Q: The target is the reductase component of 4-hydroxyphenylacetate 3-monooxygenase from Methylopila.

Target sequence: MTAKDKSAARFREAMSRVPMAVHVVTTDGPGGRHGATATAVTSVTDAPPTLLVCLNRTSAIAAKALANGIVAVSTLREDHEPVARAFARSSGGRPDDRFEVGRWERRVTGAPVLVDAIASFEGRVTATHEVGSHVVLMVELDGVIAPETEREGLLYRRRAYASAAEARAADPADA

Starting nanobody: EVQLVESGGGVVQPGGSLRLSCVASRITYNPEIMAWYRQTPGNQRDWLATITRSGLPYYADSVKGRFTVSRDNAKNTVYLQMNSLRPEDTALYYCRDQSRQYWGQGTLVTVSS

In silico complex, binder last:
Amino acid sequence: MTAKDKSAARFREAMSRVPMAVHVVTTDGPGGRHGATATAVTSVTDAPPTLLVCLNRTSAIAAKALANGIVAVSTLREDHEPVARAFARSSGGRPDDRFEVGRWERRVTGAPVLVDAIASFEGRVTATHEVGSHVVLMVELDGVIAPETEREGLLYRRRAYASAAEARAADPADA
Amino acid sequence: EVQLVESGGGVVQPGGSLRLSCVASRITYNPEIMAWYRQTPGNQRDWLATITRSGLPYYADSVKGRFTVSRDNAKNTVYLQMNSLRPEDTALYYCRDQSRQYWGQGTLVTVSS
């Protein structure tokens, strides 16, 4: 195992410990509909409202997002693990069946948005940056939804799904 | 604003080649993400290729291996090299600024004996 391999393995181990929100990144348009589960999503600025999304540059979702020029990000609830798993699968000869999991609508851009996500964001890919195996998409937002009733988010940590609320169970009071 | 002008279309025999150009002639700003599409009468536009500012290309399966997208940022120009042309490649070819969602006017390619 080379020094670079050990460094990459150490990085992956460290990152696996960081609790991350789980999203589904979606697109549709002339390049076709697709979506993929992702954790590499973050806020960049609110002036104008902008996210970034990091995707493997050889992935179908990267190709289609860049073909269509638009992206939606649906942030998953704690009970959306079935959606997360459906969109994390390799598409081995069963096209479009992943969108049968969850309820999807079109709003501002035409990208599919998960109806009952804890928040949804959609916009135009306005810039990219390549880093190694990945492409960073800068997404200027055209629509944002934050439902009135807040729900707990789905997390990804130590290569497993978890609920943000799980760790709050109190020990019984013996006193 | 971006104004896009395609050129290089024409009539070519099957197996031939053409090189299309797309110039963003009224904008000094270099477009971030550019794409090529084509359209036959009565059909929607089909995506062919996309290229990022850094030159990272993506292709539709129907043209992979035959078409090559490239760009010259100094000339504000995007190219589509089309090799091994077939009669089904006959179409009106458009470039698009993906970020601003602007279309060019199109250039006609006819592949015929």

A: All structures and outcomes here are predictions from a structural model, plausible but not verified by measurement.

Q: The first step mutates the binder's CDR2, threonine 52 to tryptophan and serine 54 to lysine. How does it bind compared with the starting reference?

A: It is predicted to bind far more weakly. Thr52 only grazes target Leu66 and Thr128, while Ser54 hydrogen-bonds to target Glu130. The variant cannot be placed reliably. Crowding is plausible, but neither mutation can be blamed alone.

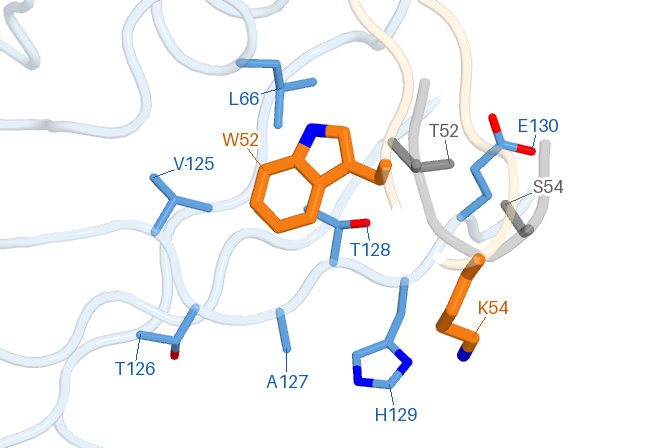
Threonine 52 to tryptophan and serine 54 to lysine, with old side chains gray, new ones orange, and target residues, including Leu66, Thr128 and Glu130, blue. The close-ups each come from a single predicted structure, whose polar contacts are dashed; the discussion ignores those that don't recur across predictions.

Q: Serine 54 to threonine alone: stronger or weaker?

A: Neither; predicted binding is about equal, so the reference stays. Threonine keeps a hydroxyl and the hydrogen bond to target Glu130, and its extra methyl apparently adds little.

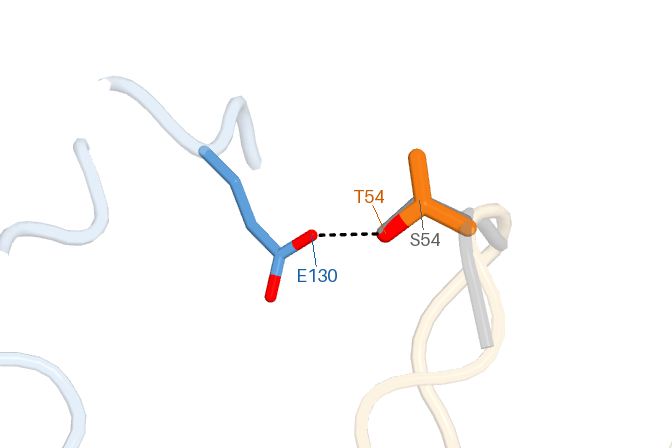
Serine 54 to threonine, beside target Glu130.

Q: Does isoleucine 33 to tyrosine, in CDR1, improve complementarity?

A: No, computed binding worsens sharply. Ile33 rests against target Leu66, Val125 and Thr128. Tyrosine yields no dependable arrangement, perhaps because its ring is too large for this mostly nonpolar patch.

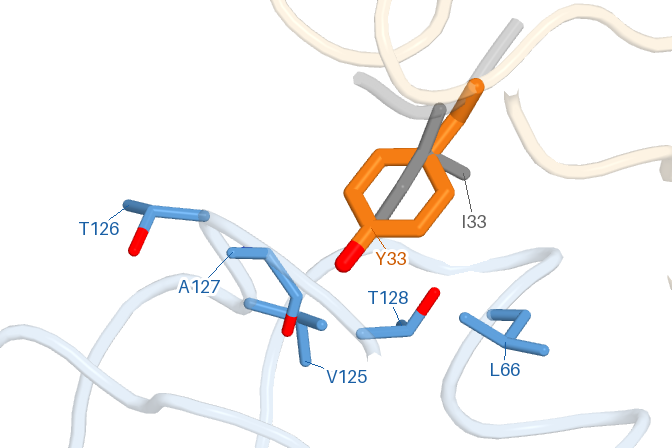
Isoleucine 33 to tyrosine, near target Leu66, Val125 and Thr128.

Q: How does isoleucine 33 to leucine, with leucine 56 to tyrosine in CDR2, compare?

A: It is expected to bind far more weakly than the reference. Ile33 normally covers the patch around target Leu66, and Leu56 lies against target Arg57 and Glu130. The variant's placement is too uncertain for contacts to explain the loss.

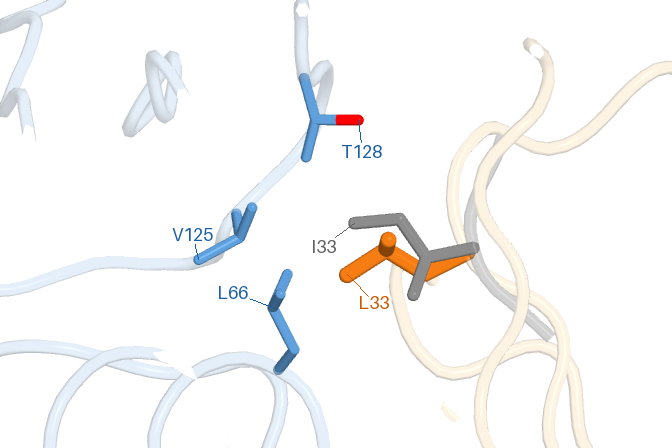
Isoleucine 33 to leucine, with target Leu66, Val125 and Thr128.

Q: Asparagine 30 to arginine in CDR1, plus serine 99 to alanine in CDR3: stronger or weaker?

A: Stronger in the prediction, making this the reference. Position 30 has no lasting target contact before or after. Ala99 gives up serine's hydrogen bond to the target's Val125 backbone but stays against Thr126, and binder Ile33 gains contact with target Ala127. Better packing may offset the lost bond, though the mutations' contributions cannot be separated.

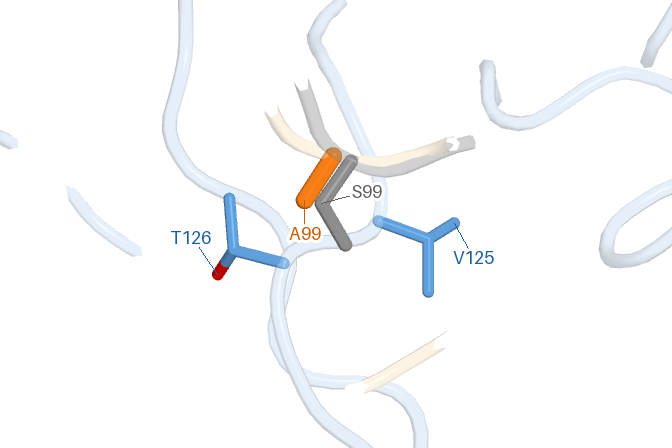
Serine 99 to alanine, beside target Val125 and Thr126.

Q: Does isoleucine 33 to leucine improve the fit by itself?

A: No, modelled binding worsens. Leucine still meets target Leu66 and Val125 but loses Ala127 and Thr128. Binder Glu32 gains hydrogen bonds to target Thr128, while binder Thr50 loses its bond to the target's Leu66 backbone. With size unchanged, isoleucine's branching probably suits this surface better.

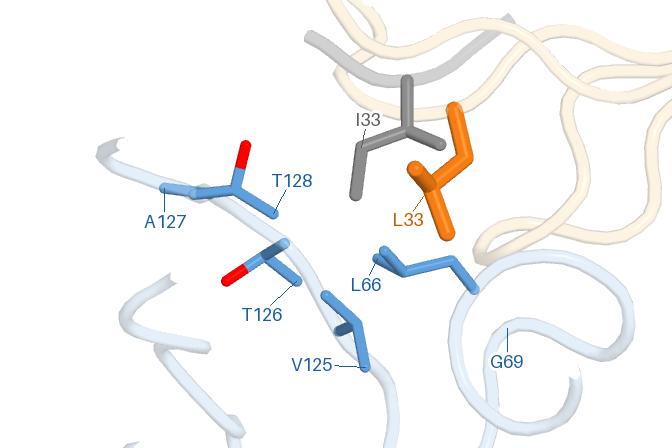
Isoleucine 33 to leucine, among target Leu66, Val125, Ala127 and Thr128.

Q: How does tyrosine 58 to tryptophan, in CDR2, affect binding?

A: The variant is predicted to bind more weakly than the reference. Both side chains hydrogen-bond to the target's Arg57 backbone and lean on its helix at Ala63 and Leu66, so the contacts leave the decline unexplained.

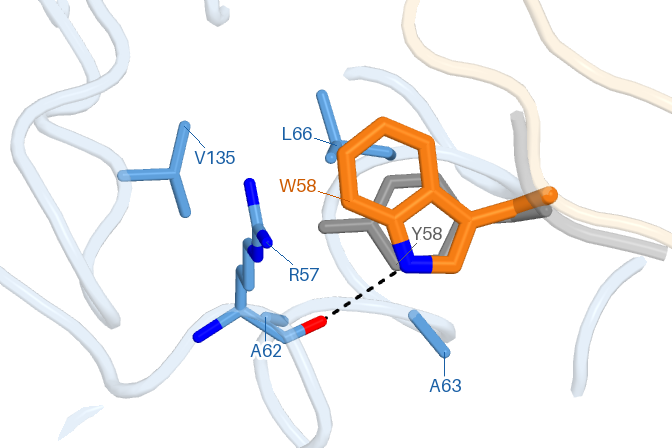
Tyrosine 58 to tryptophan, near target Arg57, Ala63 and Leu66.

Q: Isoleucine 33 to aspartate together with tyrosine 58 to tryptophan: stronger or weaker?

A: Far weaker, as computed. Asp33 trades isoleucine's packing for a hydrogen bond to target Thr128. Trp58 touches target Arg57, Ala63, Leu66 and Val135 but lacks the backbone bond, while binder Arg96 gains one to target Asn68. Putting a charge against a nonpolar patch is probably costly, though both mutations may contribute.

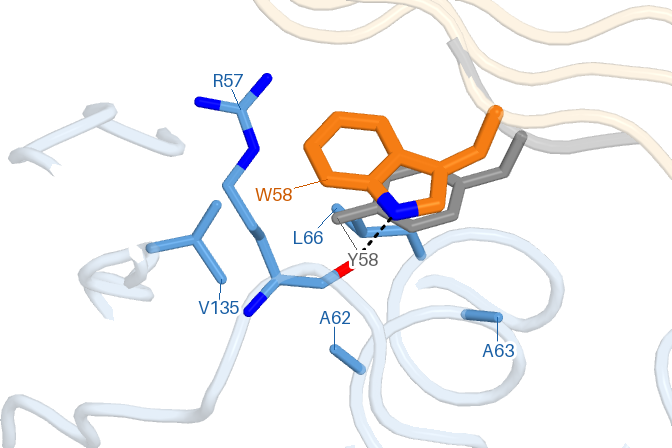
Tyrosine 58 to tryptophan, with target Arg57, Ala63, Leu66 and Val135.

Q: Does serine 54 to valine improve complementarity?

A: No, predicted binding becomes much worse. Valine touches target Glu130 without hydrogen-bonding, and binder Thr50 loses its bond to the target's Leu66 backbone. Since similarly shaped threonine is tolerated, the likely problem is a wholly nonpolar side chain pressed against a carboxylate.

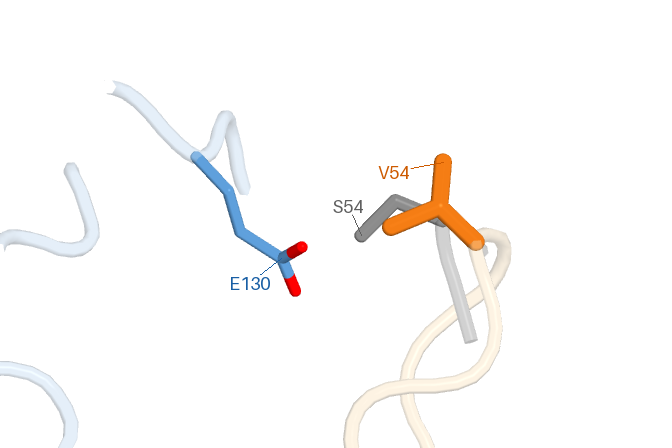
Serine 54 to valine, beside target Glu130.

Q: How does leucine 56 to isoleucine compare with the reference?

A: It is expected to bind more weakly. Isoleucine keeps contact with target Glu130 but loses Arg57, perhaps because branching nearer the backbone puts less bulk within reach of that arginine.

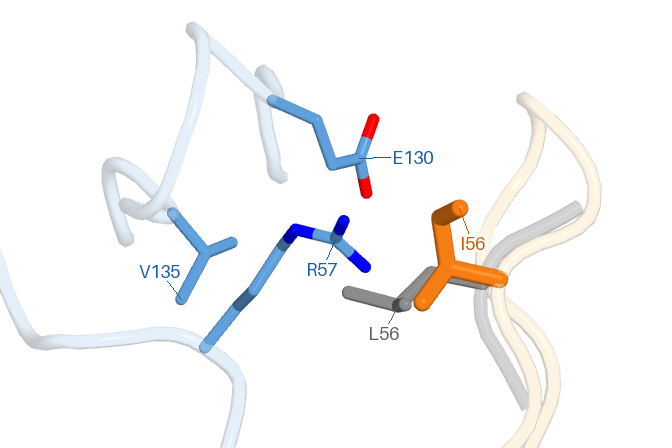
Leucine 56 to isoleucine, near target Arg57, Glu130 and Val135.

Q: Glutamine 98 to asparagine, in CDR3: stronger or weaker?

A: Stronger in the model, and this becomes the reference. In the outgoing reference, Gln98 hydrogen-bonds to the target backbone at Ala67; Asn98 reaches both Leu66 and Ala67. Binder Gln101 also gains contact with target Arg124. The shorter amide seems better placed against this helix end.

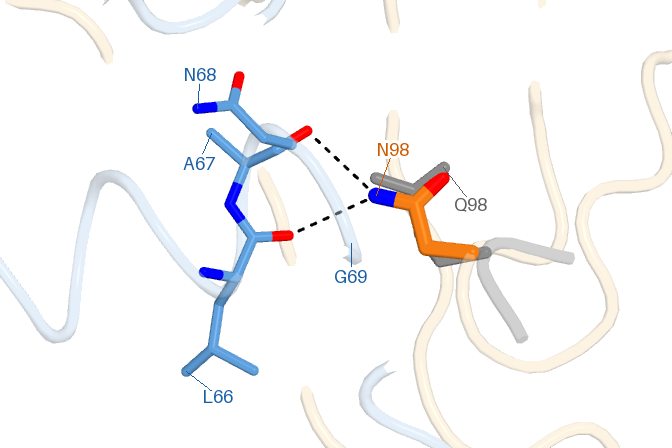
Glutamine 98 to asparagine, beside target Leu66 and Ala67.

Q: Does serine 54 to glycine, with proline 57 to threonine, improve the fit of CDR2?

A: Yes, computed binding improves, and both mutations carry forward. Gly54 loses serine's hydrogen bond and only brushes target Glu130, but the binder's Leu56 backbone now bonds to that glutamate. Binder Asn98 also meets target Gly69. Neither residue at 57 holds a steady target contact. Together the mutations may let the loop settle differently.

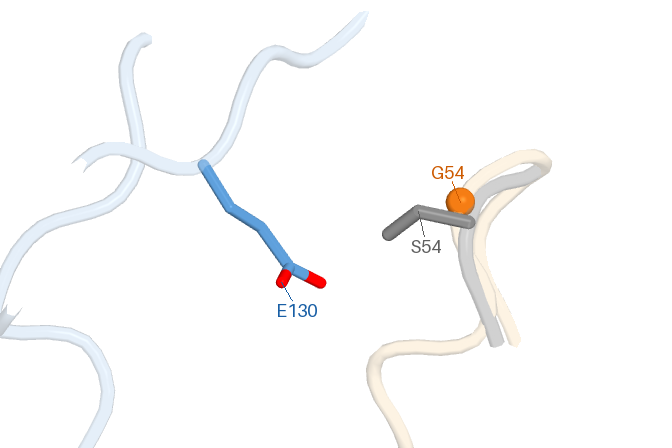
Serine 54 to glycine, beside target Glu130.

Q: How does threonine 50 to leucine with tyrosine 58 to phenylalanine, both in CDR2, compare?

A: It is predicted to bind far more weakly than the reference. Leu50 touches target Leu66 and Ala67, and Phe58 keeps tyrosine's packing, but their respective hydrogen bonds to the target backbone at Leu66 and Arg57 disappear. Binder Ile33, Thr52 and Arg96 also lose contacts. Removing the hydroxyls probably hurts, though this step isolates neither.

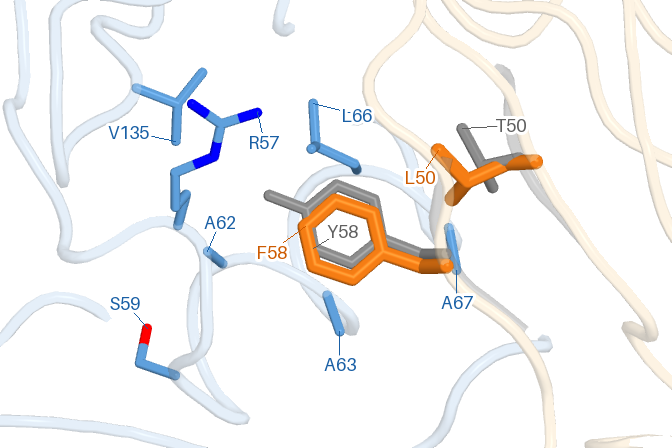
Threonine 50 to leucine and tyrosine 58 to phenylalanine, near target Arg57, Ala63, Leu66 and Ala67.

Q: Asparagine 98 to serine: stronger or weaker?

A: Stronger, as modelled, so it becomes the reference. Serine keeps the bonds to the target's Leu66 and Ala67 backbone while leaving Gly69. Binder Glu32 gains hydrogen bonds to target Thr128, and binder Arg96 meets target Pro30. Meanwhile, binder Ile33 loses target Ala127, and binder Trp47 loses target Pro30 and Gly31. The smaller side chain may permit a favorable shift across the interface.

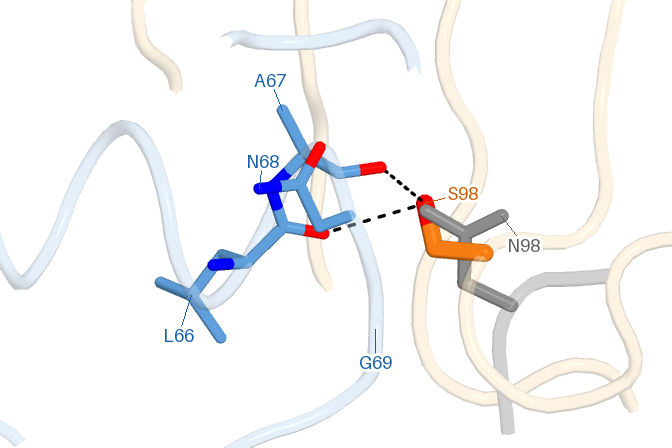
Asparagine 98 to serine, with target Leu66, Ala67 and Gly69.

Q: Does tyrosine 58 to lysine improve complementarity?

A: No, predicted binding worsens. Lysine retains the backbone bond to target Arg57 and contact with Ala63, but loses packing against Arg57 and Leu66. Binder Thr52 now touches target Leu66, which apparently cannot make up for the ring's broad face.

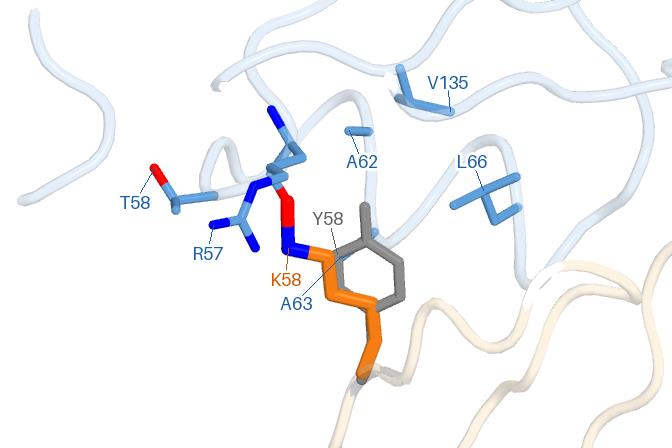
Tyrosine 58 to lysine, near target Arg57, Ala63 and Leu66.

Q: Which design is best overall?

A: The one carrying asparagine 30 to arginine, serine 54 to glycine, proline 57 to threonine, glutamine 98 to serine and serine 99 to alanine. Its predicted binding is far better than the start's, and its interface is modelled with confidence.

Final sequence: EVQLVESGGGVVQPGGSLRLSCVASRITYRPEIMAWYRQTPGNQRDWLATITRGGLTYYADSVKGRFTVSRDNAKNTVYLQMNSLRPEDTALYYCRDSARQYWGQGTLVTVSS

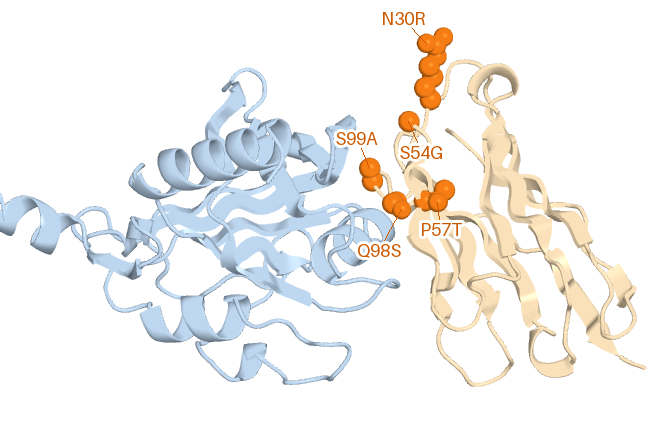
The whole final complex, with the target pale blue, the binder pale orange and side chains differing from the start as orange spheres.

Q: What does this target want from a binder?

A: The predictions favor close packing around target Leu66, surrounded by hydrogen bonds to the target backbone. On the binder, that means isoleucine at 33, leucine at 56, tyrosine's ring and hydroxyl at 58, and a small polar residue, preferably serine, at 98. Binder Glu32, Thr50 and Arg96 support these, along with framework Tyr37, Trp47 and Trp103. Gly54 with Thr57, and Arg30 with Ala99, are favored as pairs.

The predictions argue against reshaping 33 or 56, replacing Tyr58, or setting nonpolar valine at 54 against target Glu130. Bulkier residues at 50 and 52 are also suspect, though they appear only in paired mutations.